# Optimizing a helical minibinder against three-finger toxin 3

## The site and the starting design

The site combines two chemistries that are hard to satisfy together. Greasy side chains call for close nonpolar packing, while nearby lysines and arginines favor negative partners and penalize positive ones. Exposed backbone also offers hydrogen bonds to side chains of suitable shape and polarity.

The target was three-finger toxin 3 from Colubroidea, a member of a family of disulfide-rich snake venom proteins. The structures and the verdicts on binding below all came from computation; no affinity was measured.

Target sequence: MKTLLLILGVVAFVYLEPGYTTNCFTCTTWTLSCREFEKCPPDKGTCFKRWNSTGIAIRRRYTRGCAAACPNPVGNEKVFCCVTDNCNK

Starting binder sequence: GSFDSEKVFEIIVIIFNFLYDYVEKKKNKKLKRAFNKHVKELDKLVERLEEVDSQSDSEEVERQKRELVIEMAKVMPKMIITVIENN

Predicted complex (target, then binder):
């Protein structure tokens, strides 16, 4: 009885799961300017924001998007990652 | 109407990039030095703005964004004057 209830509960959870996908901003621009976002594919539920940390801040351009996992920074890049809707402003 | 921090920030960036590109083309070390003092002032404000913008939306966060963008706008006349006086 207990095992059957657990199996039924797991099956119900899987079938009742809404196929949730994370919304992420997708602009390549600077602070305050991003208004574009998309509903990410289910296997790309991580939002990211990456930029080159060299130079002056007011000229920084932030690349934003969806990813399966947080991208690794290359060279002087910085990367911010998060997993809630529209978290990569 | 209401103050649109995002629009004002975009205008500031456009003006800044025009001035920055102009100064970079000049072979004038005195101009570059004087201009870069204001660039450092702007960079501090942009770093603070990025910290505030990373917080959850609220009336206080929006007020802080407005205050910071206004402070950035006050730097722009200083930069323009610097370019005019050291041209």
């Amino acid at each position: 009885m207990k095992t059957l209830l657990l199996i039924l509960g797991v099956v119900a959870f899987v079938y009742l799961e809404p196929g949730y996908t994370t919304n992420c901003f997708t602009c390549t621009t600077w602070t305050l300017s991003c208004r574009e976002f998309e509903k990410c594919p289910p296997d790309k539920g991580t939002c990211f924001k990456r930029w080159n940390s060299t130079g002056i801040a007011i000229r920084r351009r932030y690349t934003r998007g969806c990813a399966a996992a947080c991208p690794n920074p290359v060279g002087n890049e910085k990367v911010f990652c998060c997993v809630t809707d529209n978290c990569n402003k | 109407g209401s103050f649109d921090s995002e629009k004002v920030f975009e205008i500031i960036v456009i003006i800044f990039n025009f001035l920055y590109d102009y100064v970079e083309k000049k072979k004038n070390k005195k101009l570059k030095r004087a201009f870069n003092k204001h660039v450092k002032e702007l960079d501090k404000l942009v770093e603070r703005l990025e910290e505030v913008d990373s917080q959850s939306d609220s009336e206080e966060v929006e007020r802080q964004k407005r205050e910071l963008v206004i402070e950035m706008a006050k730097v722009m006349p200083k930069m323009i004057i610097t370019v005019i006086e050291n041209n």

The binder was an 87-residue, three-helix protein. On the target, W30, T31 and L32 formed a loop surface, with R35 close by. I56, A57 and I58 formed a second nonpolar patch, flanked by R59 and R60, and K49 and K89 added further positive charge. In the starting model, binder helix 1 used F9, V13, F16 and Y20 for packing. Helix 2 contributed V39, L42 and V46 to the second patch, and placed D43, E47, E50 and D53 near polar or charged groups.

## 1. Mutation E47Q

The predicted effect of E47Q on binding was neutral, so the best design so far kept E47. This helix 2 residue had formed a salt bridge with target R60. The uncharged Q47 lost it and made only slight contact with A57. Elsewhere, binder D4 gained a salt bridge with target R35, which may have offset the loss.

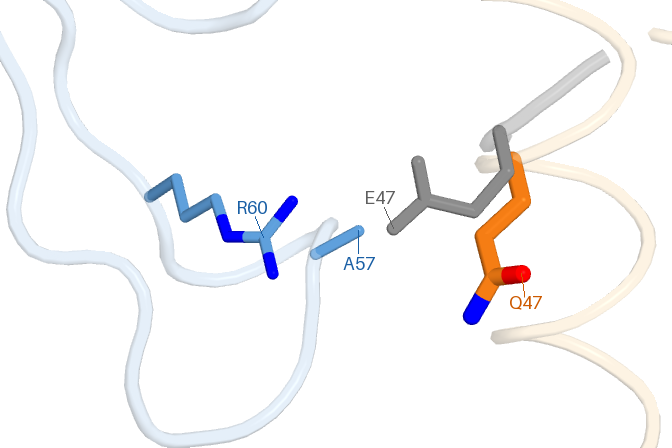
Close-up of E47Q with target residues A57 and R60; the old side chain is gray, the new one orange and the target blue. In every panel, a dashed line is a polar contact in that particular model; only those that persist from model to model count as bonds in the text.

## 2. Mutation D43N

Consider D43N, which was predicted to leave binding much as it was; D43 stayed in place. On helix 2, D43 had packed against target I56 and A57, and its side chain had hydrogen-bonded to the backbone of A57 and I58. N43 kept only the bond to the A57 backbone. The contacts shrank without a matching change in rank, and they do not explain why.

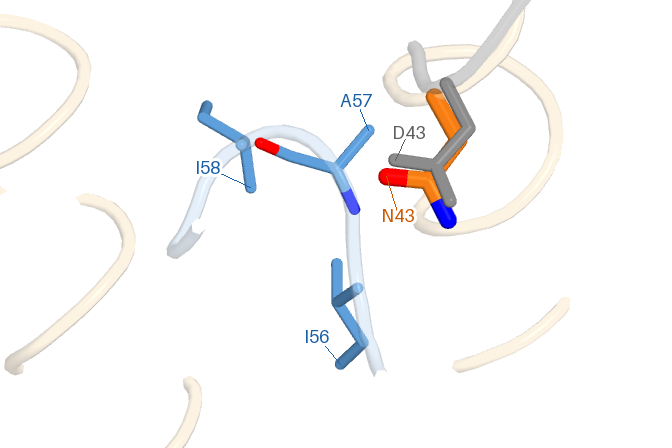
Close-up of D43N with target residues I56, A57 and I58.

## 3. Mutations E6Y + Y20I + D43K

Carrying E6Y + Y20I + D43K, the binder was predicted to attach far less firmly, and the triple mutant was set aside. E6 had packed on target L32 and paired with R35, Y20 had packed on I56 and R59, and D43 had made the contacts described above. The model did not settle on a trustworthy arrangement for the mutant, so no new contacts can be read. K43 may have added unfavorable positive charge near the target's arginines, but the three mutations were not separated.

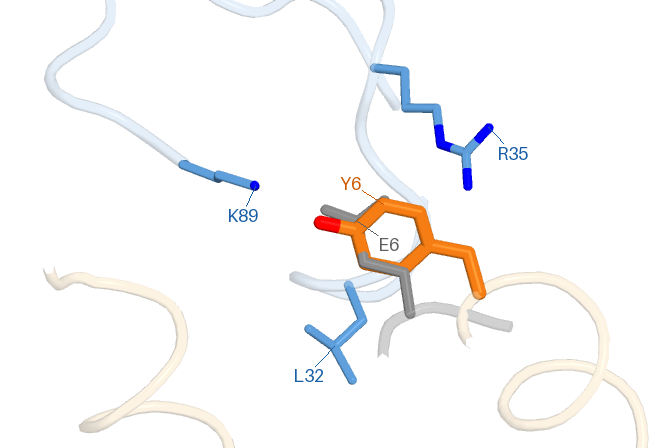
Close-up of E6Y, from the triple mutant, with target residues L32, R35 and K89.

## 4. Mutation F16Y

In this model, F16Y appeared to leave the binder worse at binding the target, and F16 was retained. From helix 1, F16 had packed against target I56, I58 and R59. The tyrosine mutant gave no reliable placement to compare. A plausible reason is that the added hydroxyl put a polar group into a largely nonpolar contact.

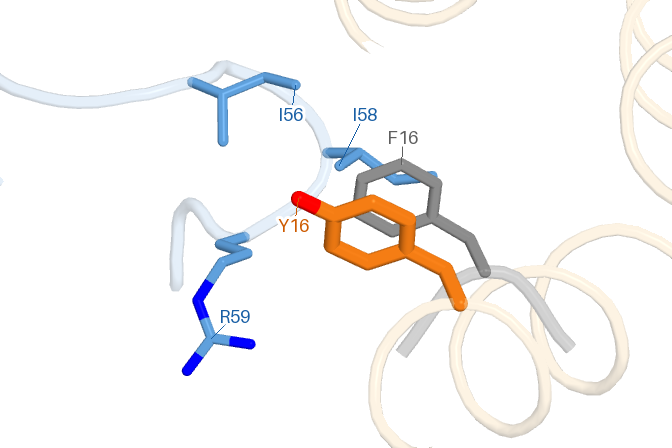
Close-up of F16Y with target residues I56, I58 and R59.

## 5. Mutation I12F

Checked in silico, I12F looked like a wash, and I12 remained. This helix 1 residue had touched target I58 only lightly, and the larger F12 did no more. Binder D43 lost its packing on I56. With so little contact at position 12 before or after, a small effect was unsurprising.

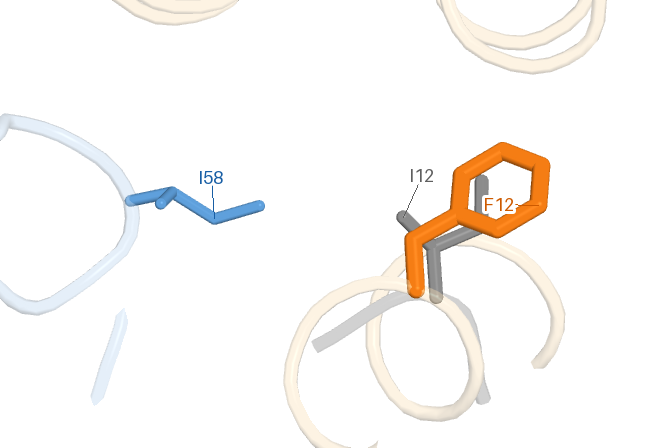
Close-up of I12F with target residue I58.

## 6. Mutation F9L

F9L was predicted to leave binding as it was, so the best design so far still carried F9. On helix 1, F9 had packed on target W30, T31 and L32. L9 kept W30 and L32 but lost T31, and binder E50 lost its hydrogen bond to T31. Leucine is also nonpolar, which may be why the exchange was tolerated in this background.

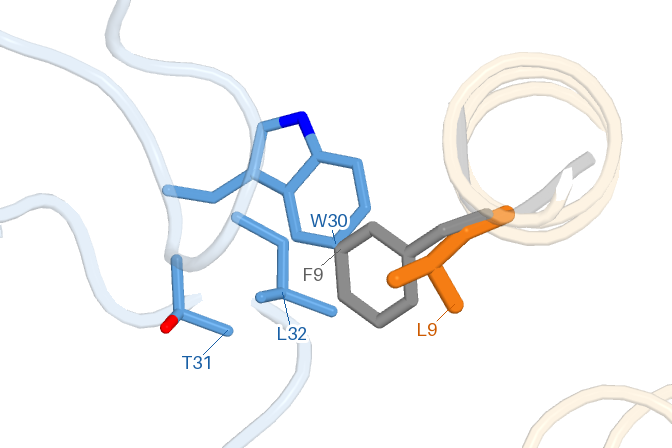
Close-up of F9L with target residues W30, T31 and L32.

## 7. Mutation D53N

The predicted effect of D53N on binding was positive, and the mutation was carried forward. Near the end of helix 2, D53 had packed on target T31 and L32 and formed a salt bridge with K89. N53 gave up that charge pair but kept L32. Its side chain hydrogen-bonded to the backbone of K89, and its own backbone also bonded to K89.

Nearby, L49 gained packing on T31, E50 a salt bridge with K49, and Q55 a backbone hydrogen bond to K89, while E50 lost its bond to Y62. The neutral amide may have suited this polar backbone better than a full charge did.

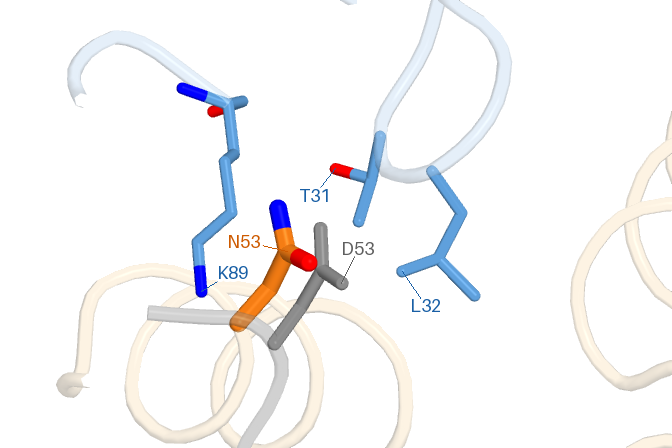
Close-up of D53N with target residues T31, L32 and K89.

## 8. Mutation V46A

Consider V46A, which was predicted to leave binding about the same; V46 was kept for the time being. On helix 2, both V46 and the smaller A46 packed on target A57 and I58. Around them, F9 and M72 gained packing on I58 and N53 gained it on T31, while D43 lost A57. The preserved direct contacts suggest that alanine was large enough here.

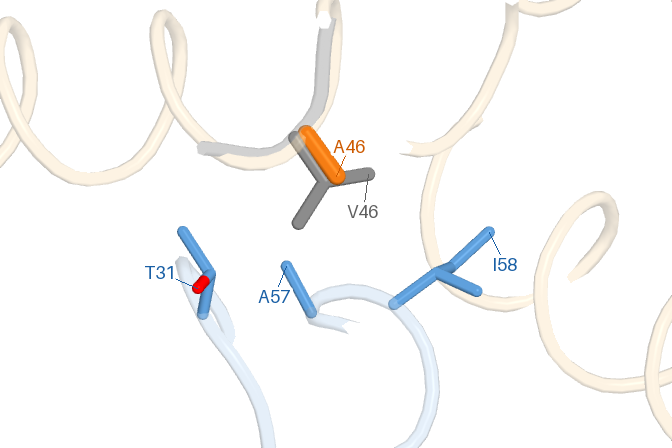
Close-up of V46A with target residues T31, A57 and I58.

## 9. Mutations E6A + F9E + V46A

Carrying E6A + F9E + V46A, the binder was predicted to attach more firmly, and all three mutations entered the best design so far. A6 kept the packing on target L32 that E6 had made, and A46 again held A57 and I58. F9 had packed on T31 and L32. E9 packed on both and on W30, and its side chain hydrogen-bonded to T31 and to the backbone of T31 and L32.

D4 also gained a salt bridge with R35, E10 packed on S33, and N53 bonded to the T31 backbone; E50 lost its bond to T31. The new polar contacts of E9 may have helped, but this trial could not divide the gain among the mutations.

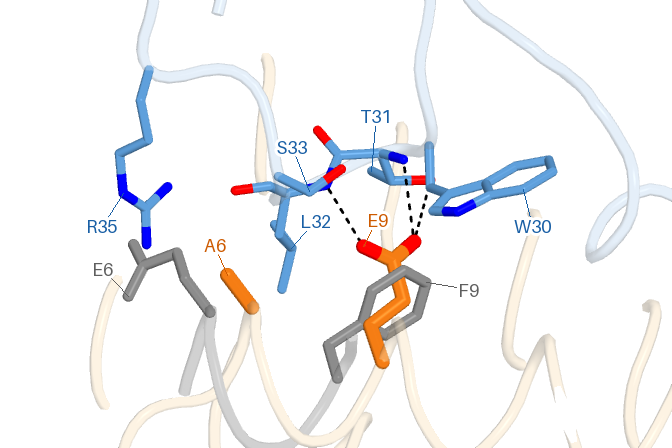
Close-up of F9E and E6A with target residues W30, T31, L32, S33 and R35.

## 10. Mutation V39I

In this model, V39I appeared to leave the binder better at binding the target, and I39 was carried forward. Both V39 and I39, on helix 2, packed against target I56. The mutant lost the salt bridge between binder D21 and target R59, as well as E47 packing on A57. The larger nonpolar side chain may have covered I56 more fully, although the listed contacts alone do not show a gain.

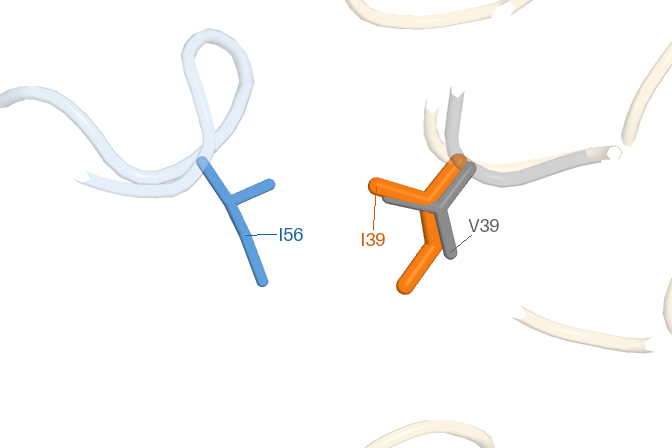
Close-up of V39I with target residue I56.

## 11. Mutations S5W + L49V + E50Y

Checked in silico, S5W + L49V + E50Y looked like a severe binder downgrade, and none of the three was kept. S5 had made slight contact with target L32, while W5 held no stable contact. V49 kept L49's packing on L32 but lost T31. Y50 packed on T31 and Y62 but gave up E50's salt bridge with K49.

E9 also lost its hydrogen bonds to T31, though it gained one to the S33 backbone. Losing the negative charge at position 50 may have contributed, but the mutations were not tested apart.

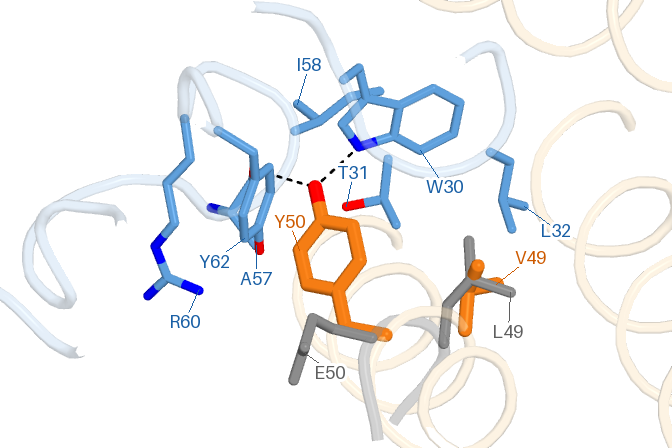
Close-up of E50Y and L49V with target residues W30, T31, L32, A57, I58, R60 and Y62.

## 12. Mutation N53R

N53R was predicted to weaken binding greatly, so N53 remained. N53 had packed on target T31, L32 and K89, with side-chain hydrogen bonds to the backbone of T31 and K89 and a backbone bond to K89. R53 instead packed on W30 and L32 and bonded to the W30 backbone, but sat near the like charges of K49 and R64. That repulsion, together with the lost bonds, probably hurt.

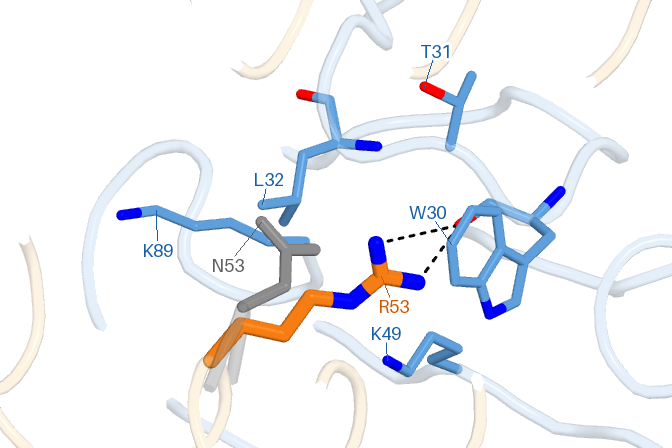
Close-up of N53R with target residues W30, T31, L32, K49 and K89.

## 13. Mutation F16M

The predicted effect of F16M on binding was strongly negative, and F16 was retained. F16 had packed on target I56, I58 and R59; M16 kept I58 and R59 but lost I56. Binder L42 also lost its packing on I58. Methionine is nonpolar but not aromatic, so it may not have replaced the broad face of the phenylalanine ring.

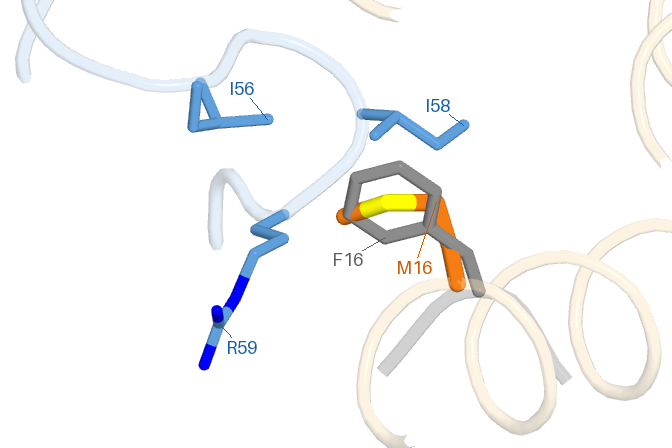
Close-up of F16M with target residues I56, I58 and R59.

## 14. Mutation Y20E

Consider Y20E, which was predicted to worsen binding; the best design so far kept Y20. On helix 1, Y20 had packed on target I56 and R59. E20 formed a salt bridge with R59 but no longer packed on I56. E10 gained packing on W30, and I12 on I58. The new charge pair probably did not repay the lost aromatic packing.

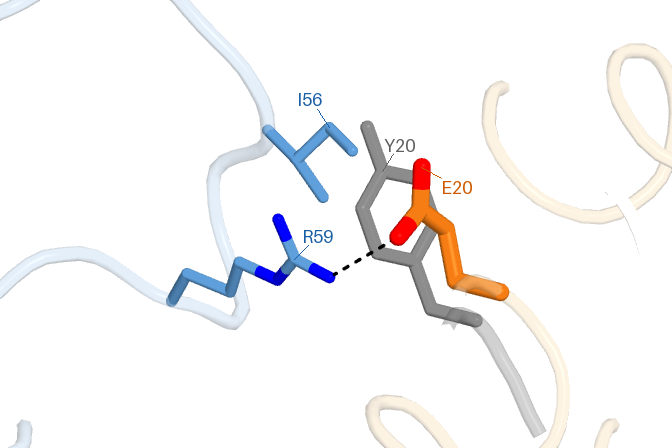
Close-up of Y20E with target residues I56 and R59.

## 15. Mutations D43E + L49F + E50R

Carrying D43E + L49F + E50R, the binder was predicted to attach far less firmly, and the triple mutant was dropped. E43 packed on target I56 but lost D43's packing on A57 and its hydrogen bond to that residue's backbone. F49 kept L32 and gained S33, but lost T31. R50 exchanged E50's salt bridge with K49 for a hydrogen bond to Y62 and a position near like-charged R60. That repulsion is a likely contributor, though the shares remain unknown.

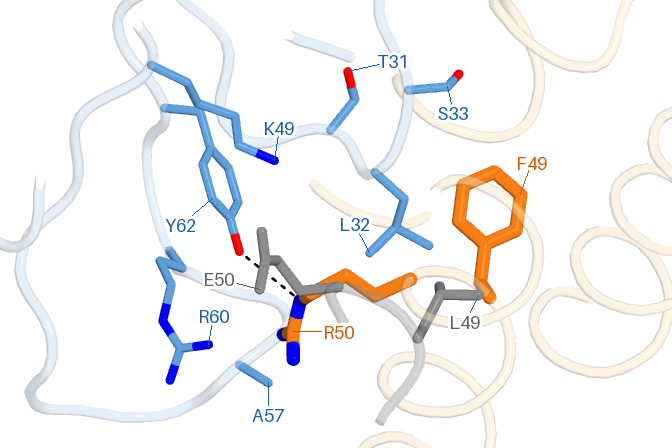
Close-up of E50R and L49F with target residues T31, L32, S33, K49, A57, R60 and Y62.

## 16. Mutations E9I + L42M + M72W

In this model, E9I + L42M + M72W appeared to leave the binder much worse at binding the target, and all three were rejected. I9 packed only on target W30, losing E9's hydrogen bonds and its contacts with T31 and L32. M42 touched I58 more lightly than L42 had. W72, on helix 3, kept M72's packing on I58 and added W30. The loss of polar contacts at position 9 may have mattered, but the trial did not isolate it.

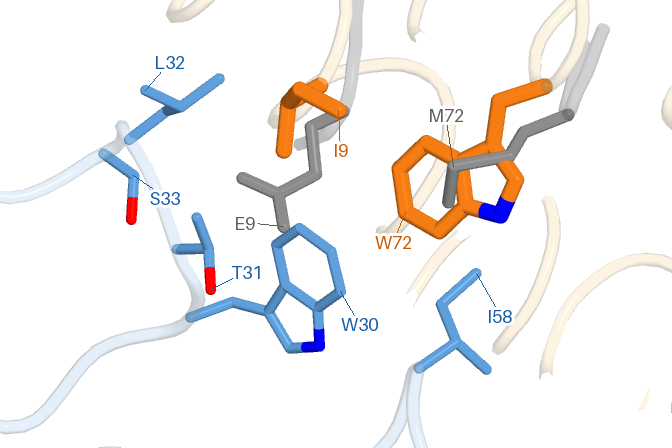
Close-up of E9I and M72W with target residues W30, T31, L32, S33 and I58.

## 17. Mutation E9L

Checked in silico, E9L looked like a binder downgrade, and E9 was kept. L9 still packed on target T31 and L32, but lost W30 and every hydrogen bond that E9 had made. N53 also lost its contacts with T31. Because leucine's side chain cannot form hydrogen bonds, this single mutation supports a role for the polar group at position 9.

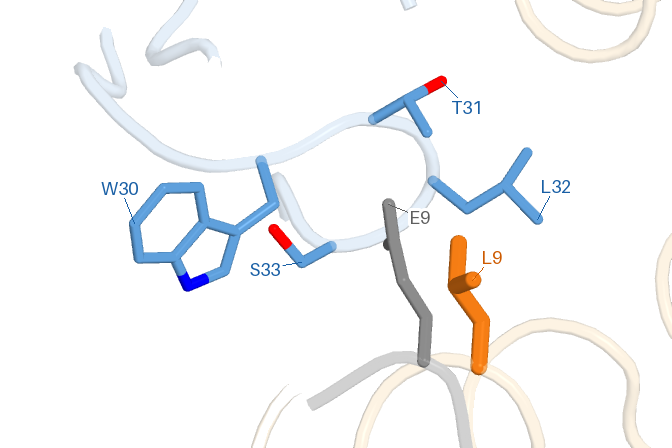
Close-up of E9L with target residues W30, T31, L32 and S33.

## 18. Mutations A6E + E9Y + N17D

A6E + E9Y + N17D was predicted to weaken binding, so the best design so far was unchanged. E6 packed on target L32, just as A6 had. Y9 kept T31 and L32 but lost W30 and E9's hydrogen bonds. D17 replaced N17's hydrogen bond to R59 with a salt bridge. N53 lost its bond to the T31 backbone. The missing polar contacts of E9 offer a likely partial reason, but the trial did not separate the mutations.

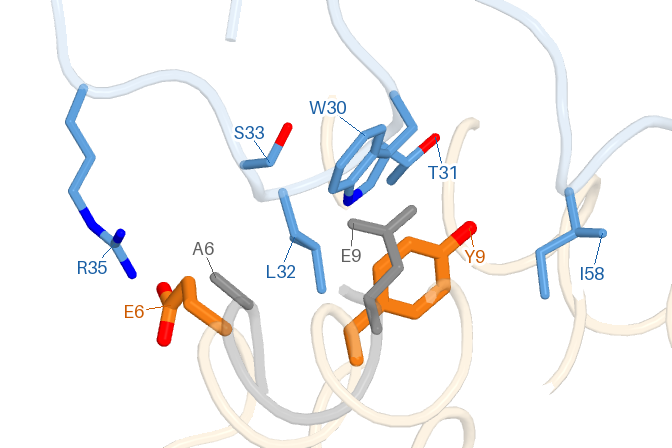
Close-up of E9Y and A6E with target residues W30, T31, L32, S33, R35 and I58.

## The overall best design

The best design overall was the one reached with V39I. It carried E6A + F9E + V39I + V46A + D53N and was predicted to bind far better than the starting design.

Final binder sequence: GSFDSAKVEEIIVIIFNFLYDYVEKKKNKKLKRAFNKHIKELDKLAERLEEVNSQSDSEEVERQKRELVIEMAKVMPKMIITVIENN

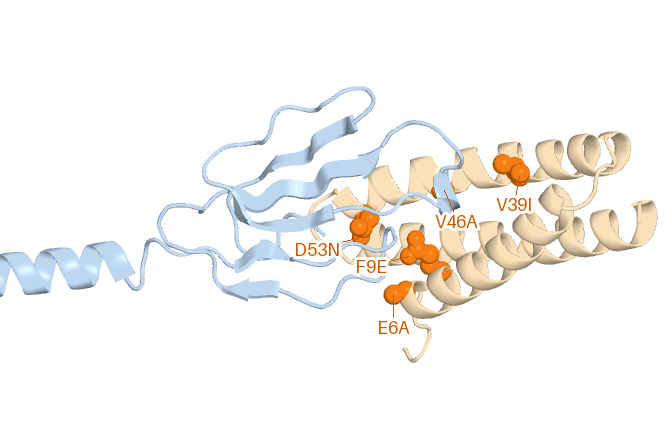
The whole final complex, with the target pale blue, the binder pale orange and the side chains that differ from the start shown as orange spheres.

## What this target wants from a binder

The predictions favored a nonpolar core edged with selected polar contacts. Against target I56, I58 and R59, binder position 16 favored phenylalanine: both a hydroxylated ring and a flexible nonpolar chain ranked lower. Position 20 favored tyrosine over glutamate, even though glutamate could pair with R59. Isoleucine at position 39 was preferred to valine, while alanine sufficed at position 46.

Around W30, T31 and L32, glutamate at position 9 was favored once the improved background was in place. Replacing it with leucine alone lowered the predicted rank, and isoleucine and tyrosine appeared only in weaker combinations. At position 53, asparagine was favored for its contacts with T31, L32 and K89; aspartate ranked lower and arginine far lower.

Negative charge generally suited the edge near K49, R60 and K89, but not every salt bridge was essential, since E47Q was neutral. The predictions advise against positive charge at position 53 and urge caution with it at positions 43 and 50, where it was tried only in combinations. The separate effects of changes at positions 6, 42, 49 and 72 remain unresolved.